# An antibody Fv against a recombinase-like domain

The target, a recombinase-like domain-containing protein from Hyphomicrobiales: MSYSYPYLSPHQSRRHEPTQWQIELASAIESIFAKGAQTLDELVDGLNSSRVRPLDGGPWTADKYTKLMRELDA

The starting Fv: VH: EVQLEQSGAELMKPGASVKISCKATGYIFLAYPIEWIKQRPGHSLEWIGEIIPHSGETYYNEKVKGKVTFTADASSNTAYMQLSSLTSEDSAVYYCARDSILSKYWGQGTTLTVSS VL: DIELTQSPATLSVTPGDSVSLSCRASQSGSYLFHWYQQKSHESPRLLIKYISYRISGIPSRFSGSGSGTDFTLSINSVETEDFGVYFCQQKYGDTKTFGGGTKLDIK

Predicted starting complex, target first:
């Protein structure tokens, strides 16, 4: 089953604010770094162990992650 | 603790080439794009482009196509920008930067002076 | 190809004043629109990301708003540390564009 893109919550009605999914992703990345990840593969492994999923479904890969960071201006 | 340390100032002659470095520490180098920004004295910021270190993919402002080449070296956590066929229009401060979802980090800038 | 026009070019204010800095895009773009501050002889600093999201550590007197082609950075009760130049930036397609900047002078 593919992962659905998180929609804005009622209190985040403006489209220009970060989505709940973007906030959760940022938090997950920080947590993975805090636990000592030092390579992109370790970051990707950490993300695949988290609750946060790619918007198009399936597992995180290095390619999906790095492309997404560019797309989010991240 | 994220730091982008750029190479030192350069004084160059017209027609030469120069390579500016941006060494990344405090984060996973392959996890984020590195972008480059130009600022001429008394002018605004100008986005030059970016590289994705993991794939080597590059994206350039059309105005600098053919002038600029980006590379990245994962073994040294360093991104490079090479400028060719230098003219006085290339005299500027050049920044590298790395975005994240909720923040942005900048290098200290590298001053390039091109004079005859 | 998008152009960002910032106005005014220079704005002189007394500490405690509230100001609005304008950035107008030549055509409607994405929500990937950001505000930066640059103080003399320093690298730029990100203030507001995605039109209105204030970055951690940025004082609450800064806020961003706008949509379509018209964007505003508001500074409520300007402080002396706010002196500098402010730039807007927007991504359109695969490229990014900066505005020309607004210089904020503190009297």
């Amino acid at each position: 089953m593919s992962y659905s893109y998180p929609y804005l919550s009622p209190h985040q009605s403006r489209r220009h604010e970060p989505t709940q999914w973007q906030i959760e992703l940022a938090s997950a990345i920080e947590s993975i770094f805090a636990k000592g990840a030092q390579t992109l593969d370790e970051l990707v492994d950490g993300l695949n162990s988290s609750r946060v999923r790619p918007l198009d479904g399936g597992p995180w890969t290095a390619d999906k992650y790095t492309k997404l960071m560019r797309e989010l201006d991240a | 603790e994220v730091q982008l340390e750029q190479s030192g100032a350069e004084l160059m002659k017209p027609g030469a080439s120069v390579k500016i470095s941006c060494k990344a520490t405090g984060y996973i180098f392959l996890a984020y794009p590195i972008e480059w920004i130009k600022q001429r004295p008394g002018h605004s910021l100008e986005w030059i482009g970016e590289i994705i270190p993991h794939s080597g993919e590059t994206y350039y402002n059309e105005k600098v196509k053919g002038k600029v080449t980006f590379t990245a070296d994962a073994s040294s956590n360093t991104a490079y920008m090479q400028l060719s066929s230098l003219t006085s229009e290339d005299s500027a401060v050049y920044y590298c930067a790395r975005d994240s979802i909720l923040s942005k980090y900048w290098g200290q800038g590298t001053t390039l002076t091109v004079s005859s | 190809d998008i152009e960002l026009t910032q106005s005014p070019a220079t704005l002189s204010v007394t500490p405690g004043d509230s100001v609005s800095l304008s950035c107008r895009a030549s055509q409607s773009g994405s929500y990937l629109f950001h505000w930066y501050q640059q103080k003399s002889h320093e690298s730029p600093r990100l203030l507001i990301k995605y039109i209105s999201y204030r970055i951690s550590g940025i004082p609450s007197r800064f806020s961003g708003s706008g949509s379509g082609t018209d964007f505003t950075l508001s500074i409520n009760s300007v402080e002396t540390e706010d002196f500098g130049v402010y730039f807007c930036q927007q991504k359109y397609g695969d490229t990014k564009t900066f505005g020309g900047g607004t210089k904020l002078d503190i009297k």

Numbering is sequential along each chain. Binder residues are marked VH or VL, and unmarked residues belong to the target. Every structure and binding outcome described here was computed, not measured.

The site had a largely nonpolar patch around F33, L40, Y65 and M69, covered by the first two VH loops. VH CDR3 lay against P18, L25 and A26, and both chains met the charged stretch from R70 to the final residue, A74. Each variant was built on the current lead, initially the starting Fv.

## The CDR2 loops and their neighbours

VH I52R and VH Y59D replaced side chains that rested against R70. Against the target, this form was predicted to perform far worse than the current lead. No reliable pose emerged. A positive charge at VH 52 may have repelled R70, though either change could have been responsible.

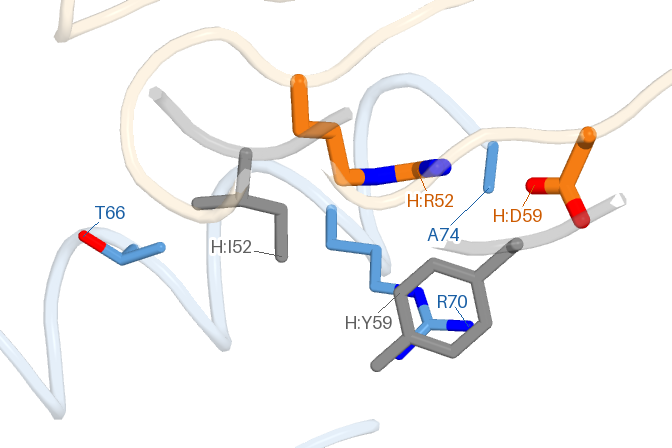
VH I52R and VH Y59D near T66, R70 and A74, with old side chains gray, new ones orange and target residues blue. Here and below, any dashes link polar atoms that lie close in one sampled model; the text goes by what most predictions agree on, which may be fewer bonds.

VH H54T replaced a histidine that contacted L40, A62 and T66 and hydrogen-bonded to D63, while VL Y31I replaced a tyrosine grazing H16, Q22 and L72. In predicted binding, the advantage went to the current lead. VL I31 reached Y5 and L8, but VH T54 only brushed L40 and T66. Threonine was probably too short to cover this surface.

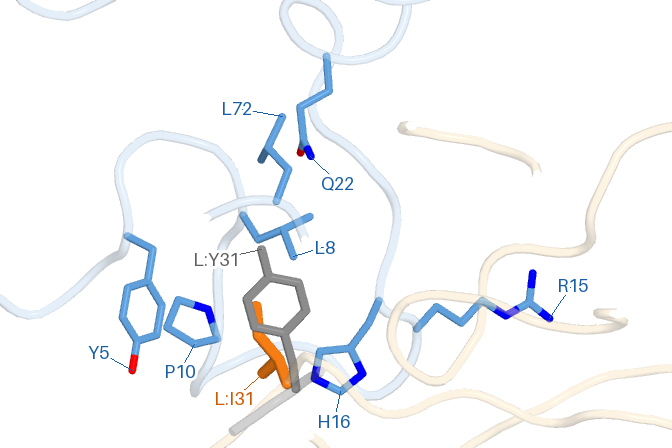
VL Y31I with Y5, L8, H16, Q22 and L72.

VH E50R reversed the charge of a salt-bridge partner of R70, and VL Y53D removed a ring lying against P18. The modelled interaction suffered. The pose shifted, and VL D53 hydrogen-bonded to the backbone of H16 and E17. VH R50 sat close to R70, so repulsion was a plausible cause.

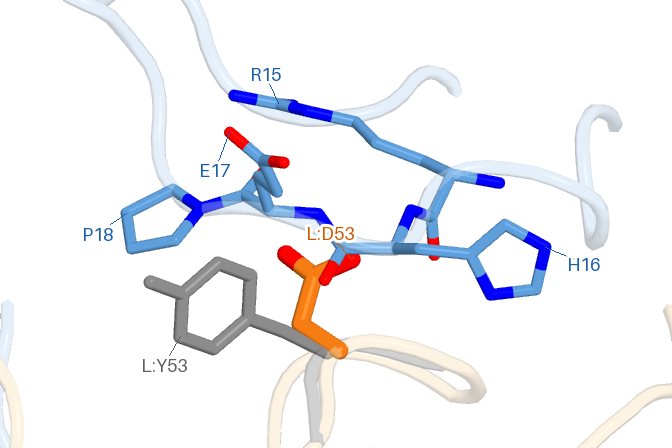
VL Y53D near H16, E17 and P18, with the old binder laid onto the new pose.

VH H54Y enlarged the ring facing L40, A62, D63 and T66, and VH D99S removed an acid touching D73 and A74. The binder bearing both was predicted to outperform the current lead, and replaced it. VH Y54 kept the packing without the D63 hydrogen bond, while VH S99 touched A74. Relief of repulsion from D73 may have helped, as may the larger ring.

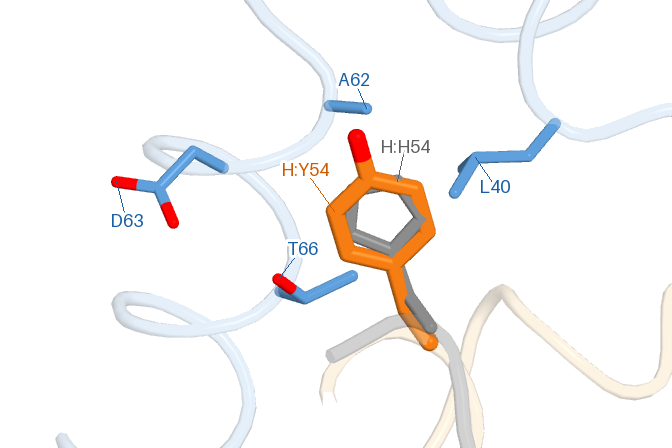
VH H54Y with L40, A62, D63 and T66.

## Around R70 and D73

VL I51Y changed a residue touching H16, and VL K96Y replaced a lysine salt-bridged to D73. This form was predicted to perform worse than the current lead. VL Y51 still touched H16 and VL Y96 hydrogen-bonded to D73, but VL K91 lost its bond to the R70 backbone. A neutral hydroxyl probably matched D73 less well than a positive charge.

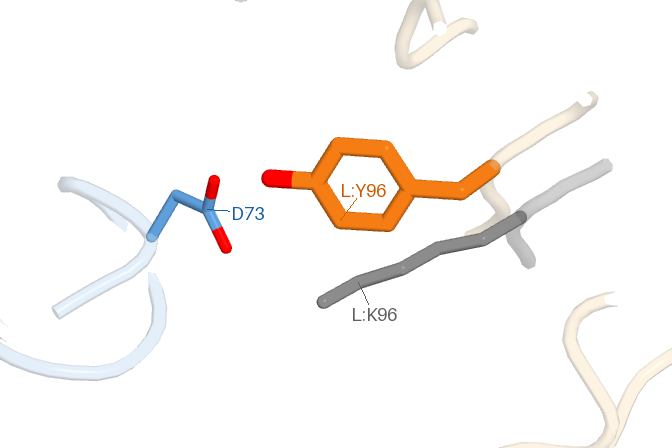
VL K96Y beside D73.

VH E50V removed a salt bridge to R70, and VH S100G trimmed a serine grazing D73 and A74. Predicted binding was a tie, so the current lead stayed. VH V50 scarcely reached R70, VH G100 remained marginal, and VH Y54 gained a hydrogen bond to D63. The salt bridge appeared dispensable, suggesting that any harm from VH E50R came from introducing arginine.

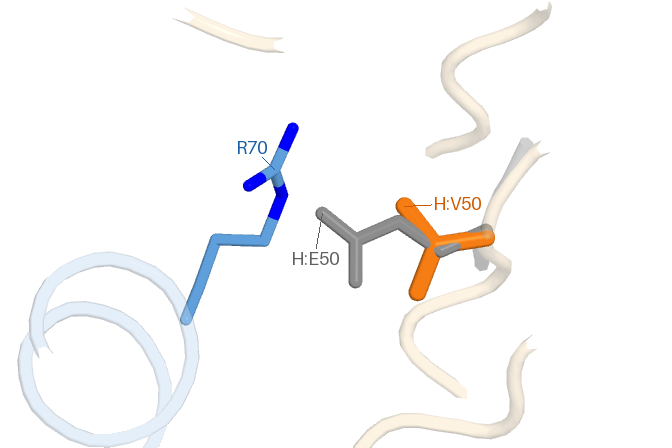
VH E50V beside R70.

## VH CDR1 and the nonpolar patch

VH Y32R replaced a ring against F33 and M69, and VH L102I reshaped a side chain against P18 and A26. The predicted interaction suffered. VH R32 kept only M69, VH I102 merely grazed E30, and VH A31 lost contact with Y65. Nonpolar packing had thinned in both places, a likely cost.

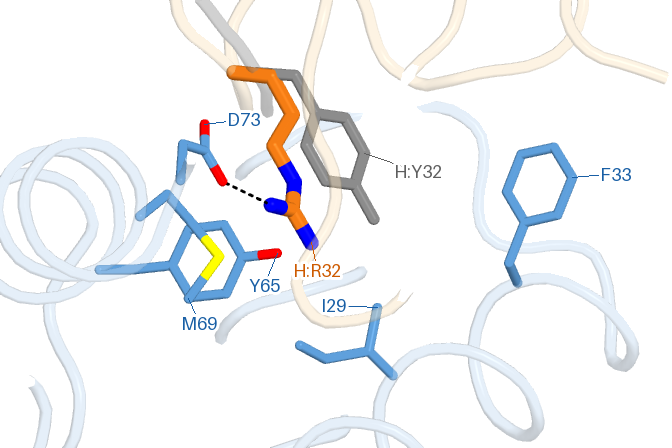
VH Y32R with I29, F33, Y65 and M69.

VH A31Y enlarged an alanine that touched Y65 and bonded to it through the backbone. VH S99D restored the acid where serine had touched A74. This binder was predicted to underperform the current lead by a wide margin, and had no dependable pose. Earlier designs had docked with VH D99, which pointed toward crowding by VH Y31.

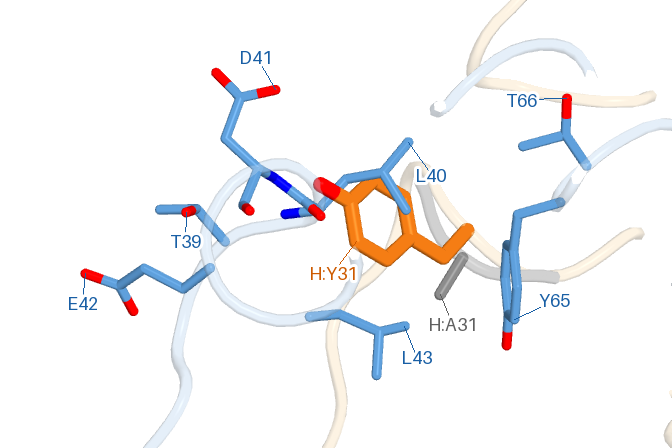
VH A31Y near L40, L43 and Y65, with the variant laid onto the earlier design's pose.

VH I28Y replaced an isoleucine nestled against F33 and the A37–L40 segment, and VL L32W enlarged a leucine touching D73. This form performed worse than the current lead in the predictions. VH Y28 lost A37, while VL W32 met L8, E71 and L72. VH L30 also left L40, and VL Y50 lost its bond to the L72 backbone, so the bulky rings may have displaced their neighbours.

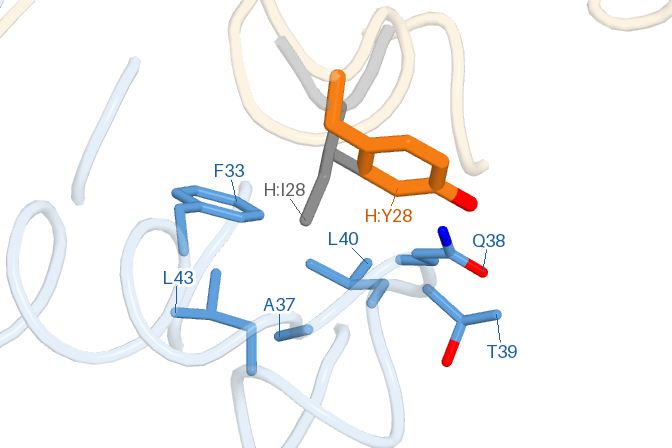
VH I28Y with F33, A37, Q38, T39 and L40.

VH Y32A removed the ring against F33 and M69, and VH Y59R replaced the one against R70. Predicted binding was about even, and the current lead stayed. VH A32 made no lasting contact, while VH R59 formed a salt bridge with E71 despite lying near R70. A gain may have offset a loss, or both positions may simply have been tolerant.

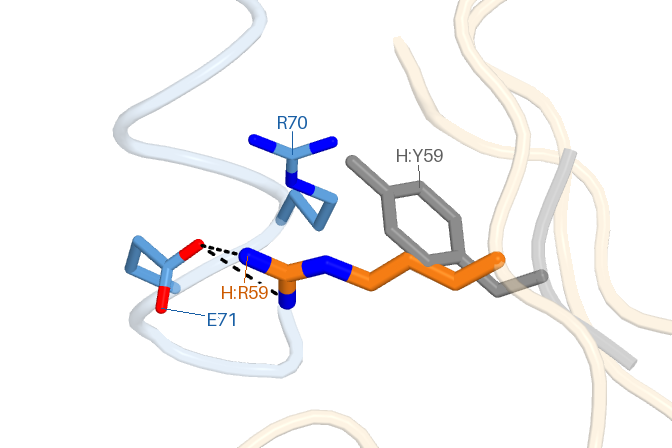
VH Y59R with R70 and E71.

## VL CDR1 and the facing VH loops

VL Y31G removed a ring brushing R15, E17, Q22 and L72, and VL T95S changed a residue without stable target contact. The modelled interaction benefited, and this variant became the current lead. Neither new residue held a contact, and VH A31 lost its hydrogen bond to Y65, so the contacts did not explain the gain.

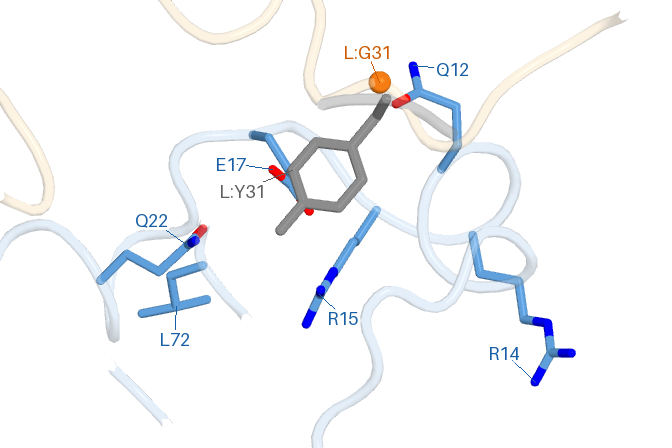
VL Y31G near R15, E17, Q22 and L72.

VH I28R put a charge against F33 and A37–L40, and VL G31D added one where glycine had no steady contact. This binder was predicted to fall far behind the current lead. The pose moved, VH R28 retained only F33, and VL D31 just grazed R14. Arginine probably could not reproduce isoleucine's compact nonpolar fit.

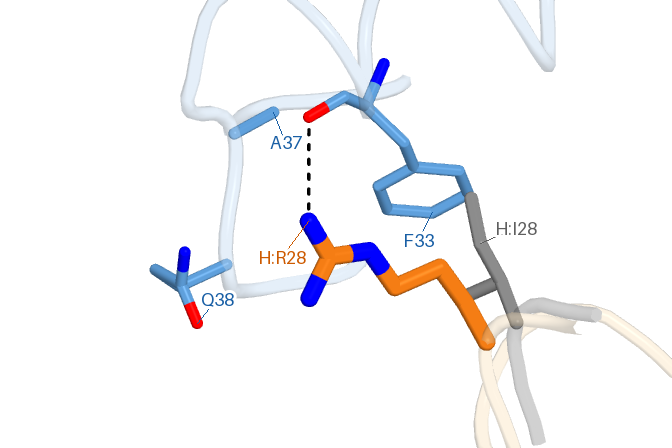
VH I28R with F33, A37 and Q38, the old binder laid onto the new pose.

VH S100R lengthened the serine grazing D73 and A74, and VL L32I altered the leucine touching D73. This form was predicted to perform worse than the current lead. VL I32 kept its contact, and VH R100 met F33 and formed a salt bridge with E30. However, VH Y32 lost F33 and VH I101 lost L72, suggesting that the arginine disturbed existing packing.

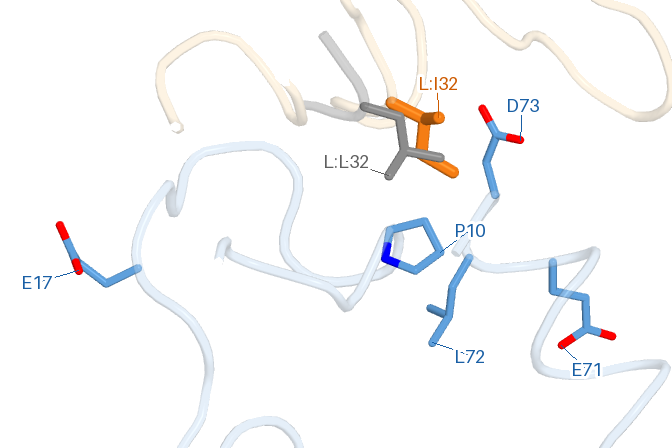
VL L32I with E17, E71, L72 and D73.

VH Y32F removed the hydroxyl from the ring against F33 and M69, and VL L32K replaced the leucine beside D73. In predicted binding, the advantage went to the variant, which became the current lead. VH F32 kept both partners, and VL K32 formed a salt bridge with E17, although VL H34 and VL K49 lost hydrogen bonds to D73. The new charge pair was a plausible contributor, but was never tested alone.

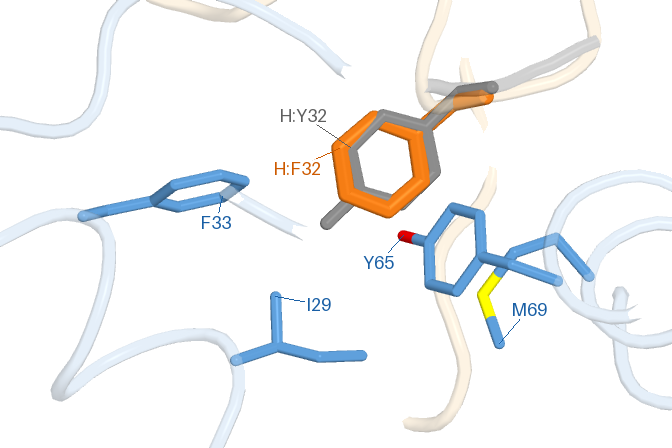
VH Y32F with I29, F33, Y65 and M69.

## The A26 and Y65 surfaces

VH L102F enlarged the leucine against P18 and A26, and VL I51T changed a residue that by then had no steady contact. The predicted interaction benefited, and both changes were kept. VL T51 stayed off the target, while VH F102 added Q22 and I23 to the leucine's partners. VL Y36 and VL Q89 also gained hydrogen bonds to the A74 backbone. The flat ring probably covered the helix more fully than leucine or isoleucine had.

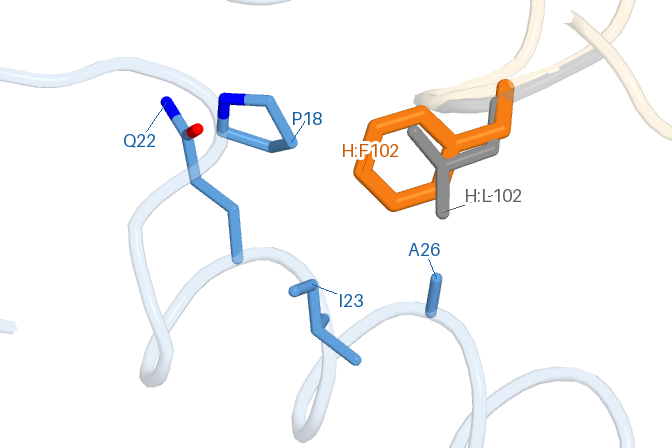
VH L102F with P18, Q22, I23 and A26.

VH A31I enlarged the alanine whose backbone bonded to Y65, and VL H34F replaced a histidine touching A74. This binder was predicted to underperform the current lead badly. VL F34 kept A74, and VH I31 reached L40, L43 and Y65, but VH I28 lost A37 and L40, and VH F32 lost F33. As with tyrosine, extra bulk at VH 31 seemed to crowd the patch.

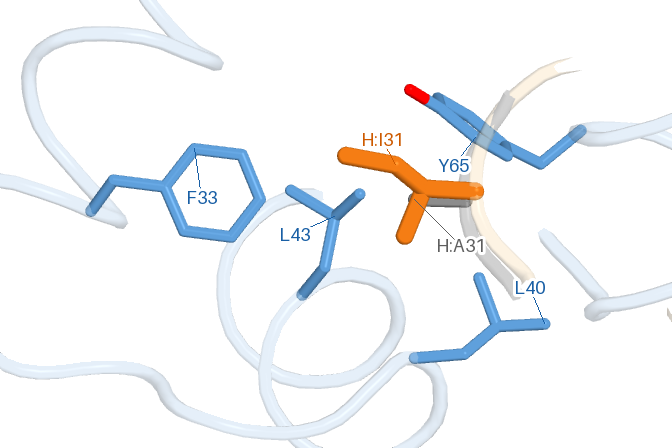
VH A31I with F33, L40, L43 and Y65.

## What the target asks of a binder

The best design carried VH Y32F, H54Y, D99S and L102F, together with VL Y31G, L32K, I51T and T95S. It had a confidently modelled interface and was predicted to bind far better than the starting Fv.

Its sequence: VH: EVQLEQSGAELMKPGASVKISCKATGYIFLAFPIEWIKQRPGHSLEWIGEIIPYSGETYYNEKVKGKVTFTADASSNTAYMQLSSLTSEDSAVYYCARSSIFSKYWGQGTTLTVSS VL: DIELTQSPATLSVTPGDSVSLSCRASQSGSGKFHWYQQKSHESPRLLIKYTSYRISGIPSRFSGSGSGTDFTLSINSVETEDFGVYFCQQKYGDSKTFGGGTKLDIK

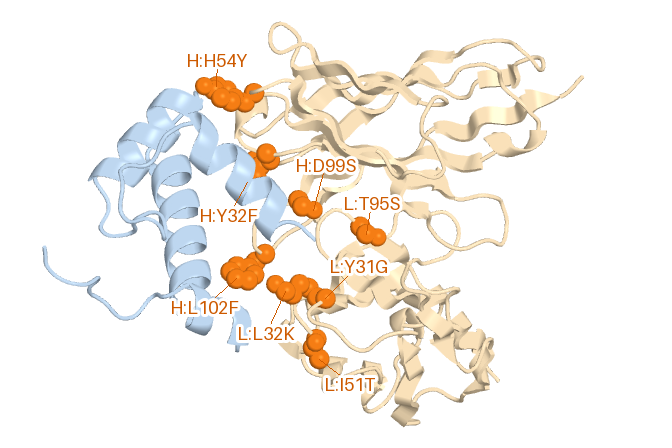
The final complex, target pale blue and binder pale orange, with side chains that differ from the start as orange spheres.

Because changes came in pairs, preferences at single positions are inferences. On the nonpolar patch, the predictions favor isoleucine at VH 28, a small residue at VH 31 and an aromatic ring at VH 54. Phenylalanine suits VH 32, although a variant with alanine there held level. Beside A26, they favor VH I101 flanked by phenylalanine at VH 102.

Near the acidic residues, they favor lysine at VL 32 for E17, lysine at VL 96 for D73, and a neutral serine at VH 99. R70 is met by VH I52, VH Y59 and VL D94, while its salt bridge with VH E50 appears optional. Glycine suits VL 31.

The predictions argue against bulk at VH 31 and against arginine at VH 28, 32, 50, 52 or 100. New contacts that came at the expense of established packing generally did not improve predicted binding.